# Side-chain swaps in a nanobody against a URI-domain endonuclease

The starting design is a 122-residue nanobody aimed at a predicted endonuclease containing a URI domain.

Target sequence: MESSYVYILTNKLHTVLYVGVTTSLSRRMKEHAAGQSAFTRRYNVHKLIYAEEYRDVRDAIAREKQIKSWSRKRKIGLIDSQNSLWKDLSDGFV

Starting nanobody: QVQLVESGGGSAQPGGSLRLSCAVSGSKAISNNMGWFRQAPGKQRELVARINSIFKRTNYADSVKGRFTISRDNGWNTVYLQSNSLKPEDSAVYYCNVIIPPPDGPSFESYWGQGTQVTVSS

A model of the two together, with the target as the first chain:
């Protein structure tokens, strides 16, 4: 079955955090890089810095809502726990 | 809640093969960071292999490169270690490790299996 992903994007200066959910992380990252989302295009928010995987899309949606509700500091804490250098993780997709 | 069940250990002759399995249950999130560690008597636990399945990255200890392969099944709940060309120095208790996001909060939790013995005769 198809996995669901909760992900976090940022801009080059790390000043904006965007939280999203998708069933195809690689396709969604290509769409963001091509400017096919109004928000991420407007703010140049294209750098993938965090992701989680879920079997059930409902659990992924619930997690997305939960993370969106967090303060910026709490979101940064989550990112730093797994990607302290804030590397662009989309380079791992083919 | 989260349970890890290891299997596939046992005895082998030098040059032989064993396939270790670790089945993970009890989590809504799928771990994208799974690995195998080992510990021989009198030694510290050491990393053998680790896989990050979202980002398609693997990492191996130098002592096992080219001989061991880590993989994950299509169901995303079992991690494997295919251990080929076994040597007596590979004898150890092998432990499965997974890292899973917590349901609330930024701290990930690390879970370990009970261990499975691998013994390669000298």
């Amino acid at each position: 079955m198809e996995s669901s992903y909760v992900y976090i994007l940022t801009n080059k200066l790390h000043t904006v955090l965007y939280v999203g959910v998708t069933t195809s992380l690689s396709r969604r990252m290509k769409e963001h890089a091509a400017g096919q989302s109004a928000f991420t295009r407007r703010y140049n928010v294209h750098k993938l810095i965090y992701a989680e995987e879920y079997r059930d899309v409902r659990d992924a949606i619930a997690r997305e809502k939960q993370i969106k509700s967090w303060s910026r500091k709490r979101k940064i804490g989550l990112i730093d726990s797994q990607n302290s250098l804030w590397k662009d993780l989309s380079d791992g997709f083919v | 809640q989260v349970q890890l069940v290891e299997s596939g250990g046992g005895s082998a002759q030098p040059g032989g093969s064993l396939r270790l399995s670790c089945a993970v249950s009890g989590s809504k999130a799928i771990s994208n960071n799974m690995g195998w560690f080992r510990q021989a008597p009198g030694k510290q636990r050491e990393l053998v292999a680790r896989i990050n399945s979202i980002f398609k990255r693997t990492n191996y200890a130098d002592s096992v490169k080219g001989r061991f392969t880590i993989s994950r099944d299509n169901g995303w709940n079992t991690v494997y270690l295919q251990s080929n060309s076994l040597k007596p120095e590979d004898s150890a208790v092998y432990y499965c490790n997974v890292i899973i996001p917590p349901p609330d909060g930024p701290s990930f939790e690390s879970y370990w299996g009970q261990g499975t013995q691998v013994t390669v005769s000298s």

Numbering runs sequentially along each chain, with no antibody scheme. Every structure and binding effect here is computed, not measured.

CDR1 lies along a target strand, where the nanobody's I30 makes a backbone hydrogen bond with the target's E53, and framework R72 forms a salt bridge with that same glutamate. CDR2 covers a hydrophobic patch including the target's Y5, L89 and F93, while CDR3 reaches the helices carrying R63 and L78. Each candidate is compared with the working design, the best so far.

## S53T

Would S53T in CDR2 give a firmer hold? Yes, the prediction is firmer, and the swap stays. Serine and threonine both only graze the target's E53, so the benefit may be indirect: the nanobody's N32 gains a hydrogen bond to E53 as CDR2's packing shifts.

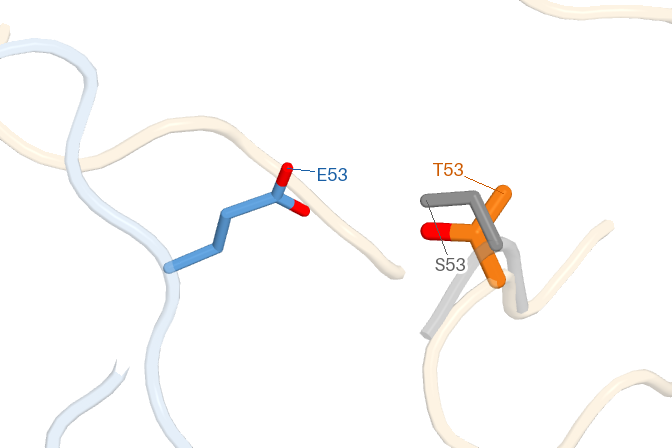
S53T beside the target's E53, with the old side chain gray, the new one orange and target residues blue. Each close-up shows one of several predicted models, with close polar atoms joined by dashes; the text follows the consensus of the predictions, so the two can differ.

## P102V/G105Y/F108Q

Does this CDR3 trio outperform the working design? It does, computationally, and all three swaps carry forward. Q108 keeps phenylalanine's packing against the target's Y50 and Q82 and adds hydrogen bonds to Y50 and S81. V102 gives up a backbone bond to the target's R63, and Y105 makes only glancing contact. The new polar bonds may help, but no swap can take sole credit.

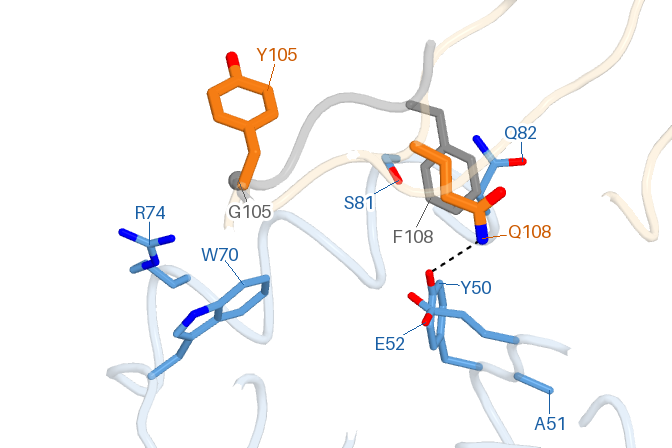
F108Q and G105Y with the target's Y50, W70, R74, S81 and Q82.

## P101K

Is P101K in CDR3 likely to harm binding? Yes, severely, by prediction. Proline rests against the target's E52. Lysine might seem a natural partner for that acid, yet the candidate has no reliable pose. Proline's rigid ring may be holding the loop in shape.

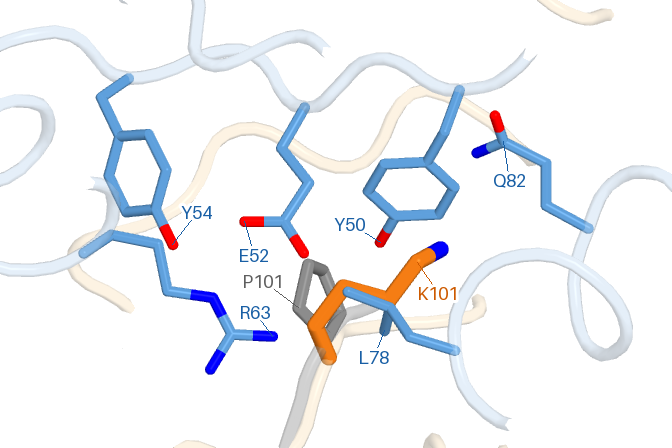
P101K near the target's E52, Y54 and R63.

## I30F/F55S/Y105F

Could these swaps, one per CDR, boost affinity? No, predicted binding stays level, and none is kept. F30 retains the backbone bond to the target's E53 but loses isoleucine's packing. S55 only skims the target's L89 and F93, and F105 remains peripheral. The nanobody's S31 gains contacts, so gains and losses may cancel.

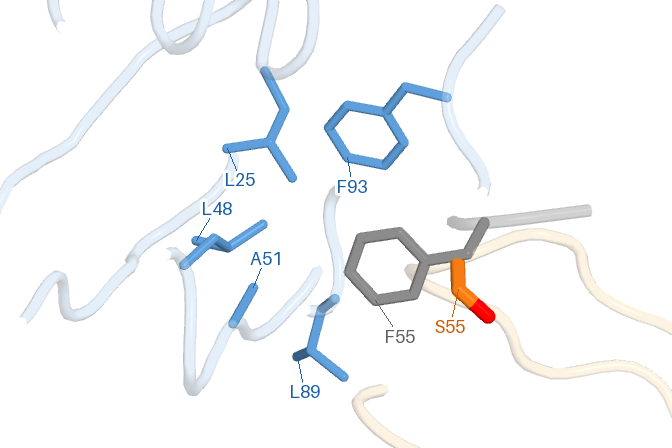
F55S with the target's L48, L89 and F93.

## I30Y

Does I30Y in CDR1 hurt or help? It hurts modelled binding. Tyrosine keeps both the backbone bond and the packing along the target's E53, Y54 and R55, so the contacts leave the decline unexplained.

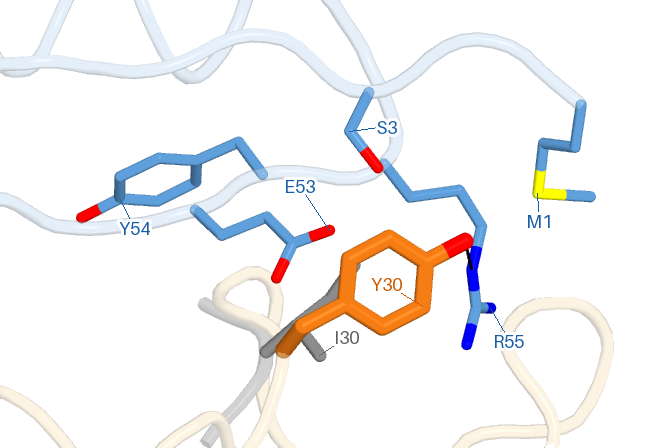
I30Y against the target's E53, Y54 and R55.

## A29F

Is A29F in CDR1 likely to gain or lose affinity? It is expected to lose a great deal. Phenylalanine touches the target's Y54 as alanine does, but the nanobody's K28 loses its packing against Y54 and D59. The bulky ring may displace its neighbor.

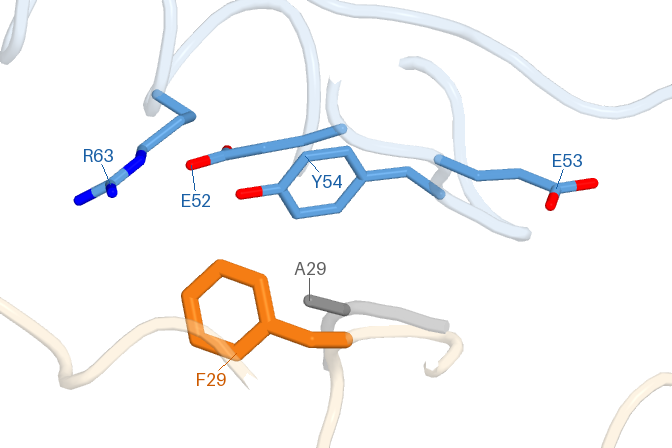
A29F near the target's E53 and Y54.

## Q108G

Would the nanobody hold on more firmly with Q108G? No, far less firmly in the model. Glycine abandons this CDR3 position's contacts with the target's Y50, S81 and Q82, and distant K28 loses its salt bridge to the target's D59. Glutamine appears to anchor the wider interface.

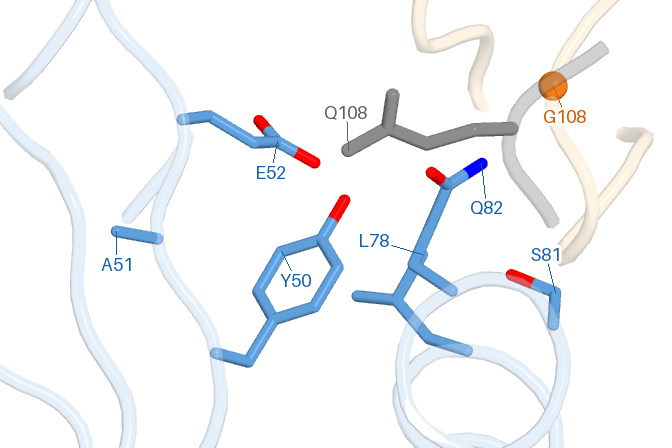
Q108G with the target's Y50, S81 and Q82.

## I99Q

Does I99Q in CDR3 beat the working design? No, the two are predicted to be on par, so isoleucine stays. A light touch on the target's Q82 becomes a hydrogen bond, which may merely replace bonds both glutamines could make with water.

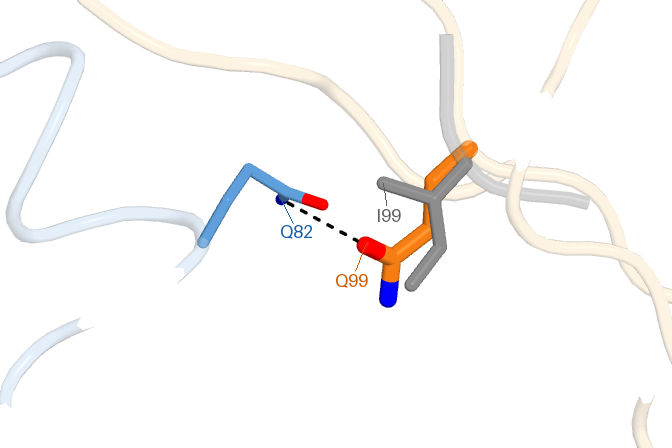
I99Q beside the target's Q82.

## F55E

Is F55E in CDR2 likely to be harmful? No, it is predicted to help, and it joins the working design. Glutamate gives up packing against the target's L48 and F93, keeps L89 and forms a salt bridge with K87. The nanobody's N32 also bonds to the target's E53, a link lost with the CDR3 trio. Charge pairing seems to suit this spot better than an aromatic ring.

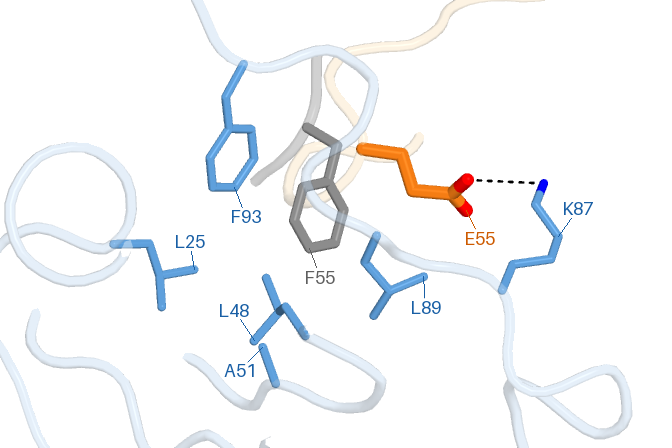
F55E with the target's L48, K87, L89 and F93.

## N32G

Could N32G in CDR1 strengthen binding? No, computed binding weakens. Asparagine hydrogen-bonds to both the backbone and side chain of the target's E53, while glycine makes no lasting contact. Those bonds probably help fasten CDR1 to the strand.

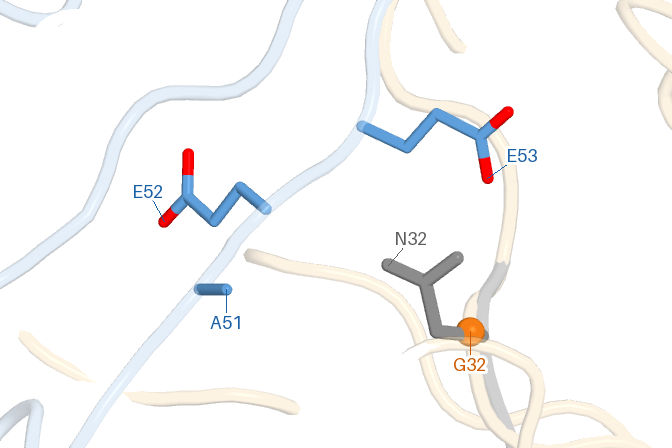
N32G near the target's E52 and E53.

## V102A

Does V102A in CDR3 help or hurt? Neither, by prediction, so valine stays. Where valine only brushes the target's R63, alanine bonds to it through the backbone, as does neighboring P103. The nanobody's D104 loses its bond to the target's Q66, however, suggesting an even trade.

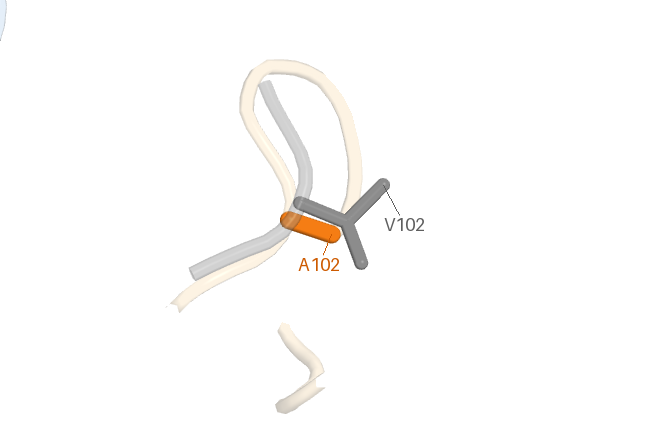
V102A, with no target residue close enough to draw.

## I30E

Should I30E gain or lose affinity? The model expects a loss. Glutamate keeps isoleucine's contacts and adds a salt bridge to the target's R55. But the nanobody's W76 stops packing on R55 and its R72 comes near that like charge, which may outweigh the new pairing.

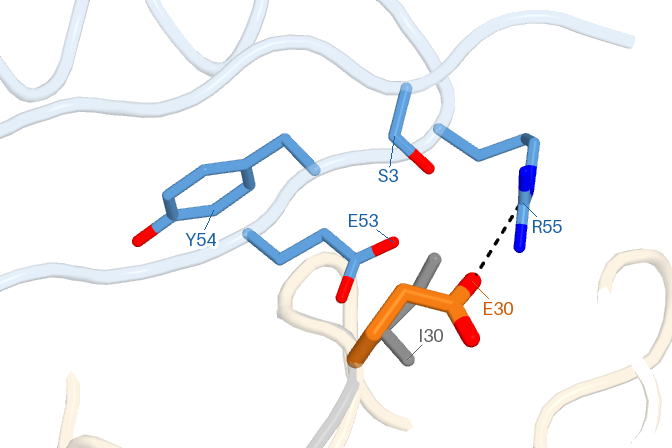
I30E with the target's E53, Y54 and R55.

## I30H

Would I30H tighten the grip? No, the predicted grip is much weaker. Histidine preserves the backbone bond to the target's E53 and the packing on E53 and R55, so the contacts offer no explanation.

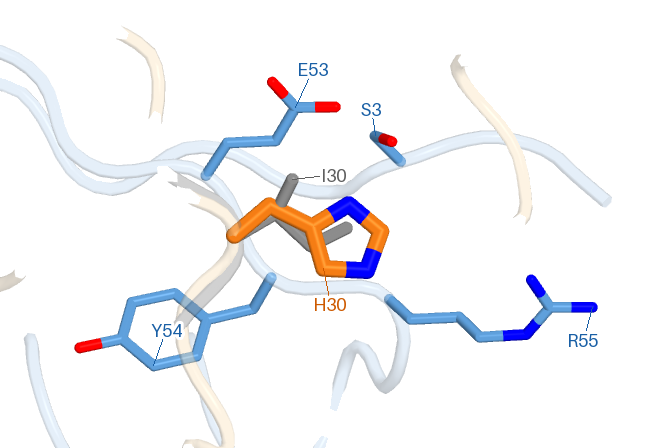
I30H against the target's E53, Y54 and R55.

## I30P

Does I30P outdo the working design? No, its modelled binding falls far short. Proline still touches the target's strand but has no backbone NH to donate. The backbone bond to E53 disappears, along with both bonds from the nanobody's N32, probably loosening CDR1.

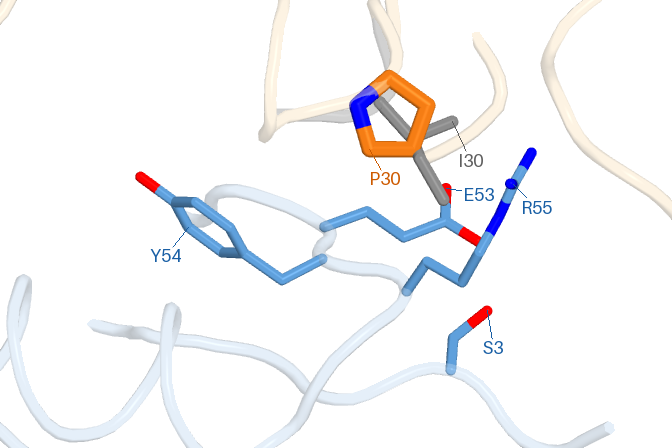
I30P beside the target's E53, Y54 and R55.

## K56I

Is K56I in CDR2 likely to do harm? No, it is predicted to be neutral, and lysine stays. Both residues lean on the target's F93, suggesting that a hydrocarbon surface serves here with or without a charge.

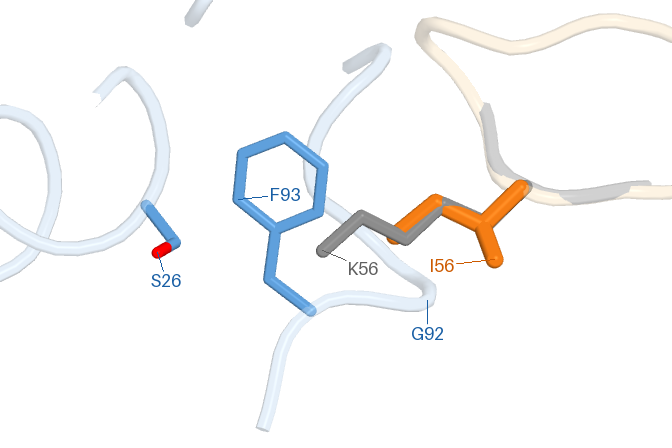
K56I near the target's G92 and F93.

## A29I/K56A/P106M

Could these swaps, spread across the CDRs, raise affinity? No, predicted affinity drops sharply. I29 still meets the target's Y54, but A56 leaves F93, and M106 loses proline's packing on W70, R74 and L78 and its backbone bond with L78. The nanobody's N32 also releases the target's E53. Any of the swaps could be responsible.

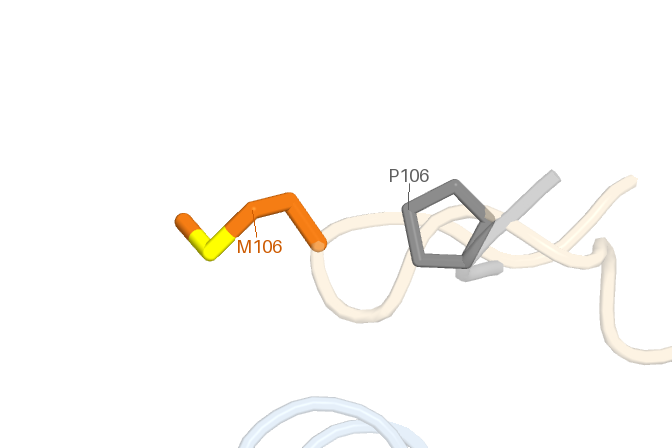
P106M, with the old binder laid onto the new pose and no target residue close enough to draw.

## What this target wants

The best design is the F55E candidate, carrying S53T/F55E/P102V/G105Y/F108Q. It is predicted to bind far better than the start, with a confidently modelled interface.

Final nanobody: QVQLVESGGGSAQPGGSLRLSCAVSGSKAISNNMGWFRQAPGKQRELVARINTIEKRTNYADSVKGRFTISRDNGWNTVYLQSNSLKPEDSAVYYCNVIIPVPDYPSQESYWGQGTQVTVSS

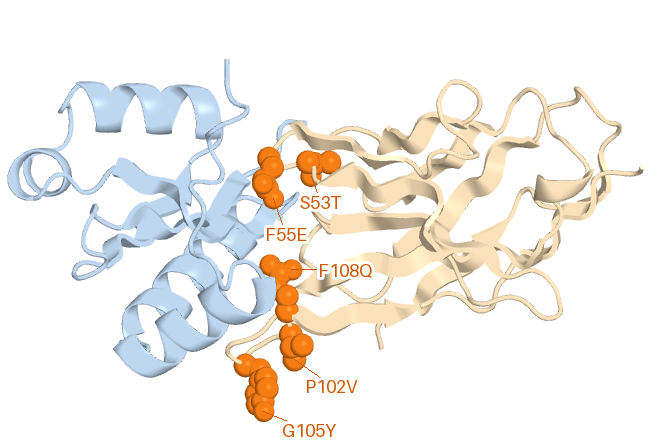
The final complex, with the target pale blue, the nanobody pale orange and changed side chains as orange spheres.

Along the target's strand, the predictions favor small A29 against Y54, I30 with its backbone bond to E53, and N32's amide bonded to that same glutamate. K28 and R72 supply positive partners for the target's D59 and E53.

In CDR2, they favor threonine at 53 and an acid at 55 facing the target's K87, with I54 on the hydrophobic patch. In CDR3, they favor proline at 101 and glutamine at 108, bonded to the target's Y50 and S81. P106 sits against the target's W70, R74 and L78, though it is never changed alone. Positions 56, 99 and 102 each tolerate an alternative.

The predictions argue against a bulky ring at 29, lysine at 101, glycine at 32 or 108, and tyrosine, glutamate, histidine or proline at 30. An added hydrogen bond or salt bridge does not by itself ensure better predicted binding.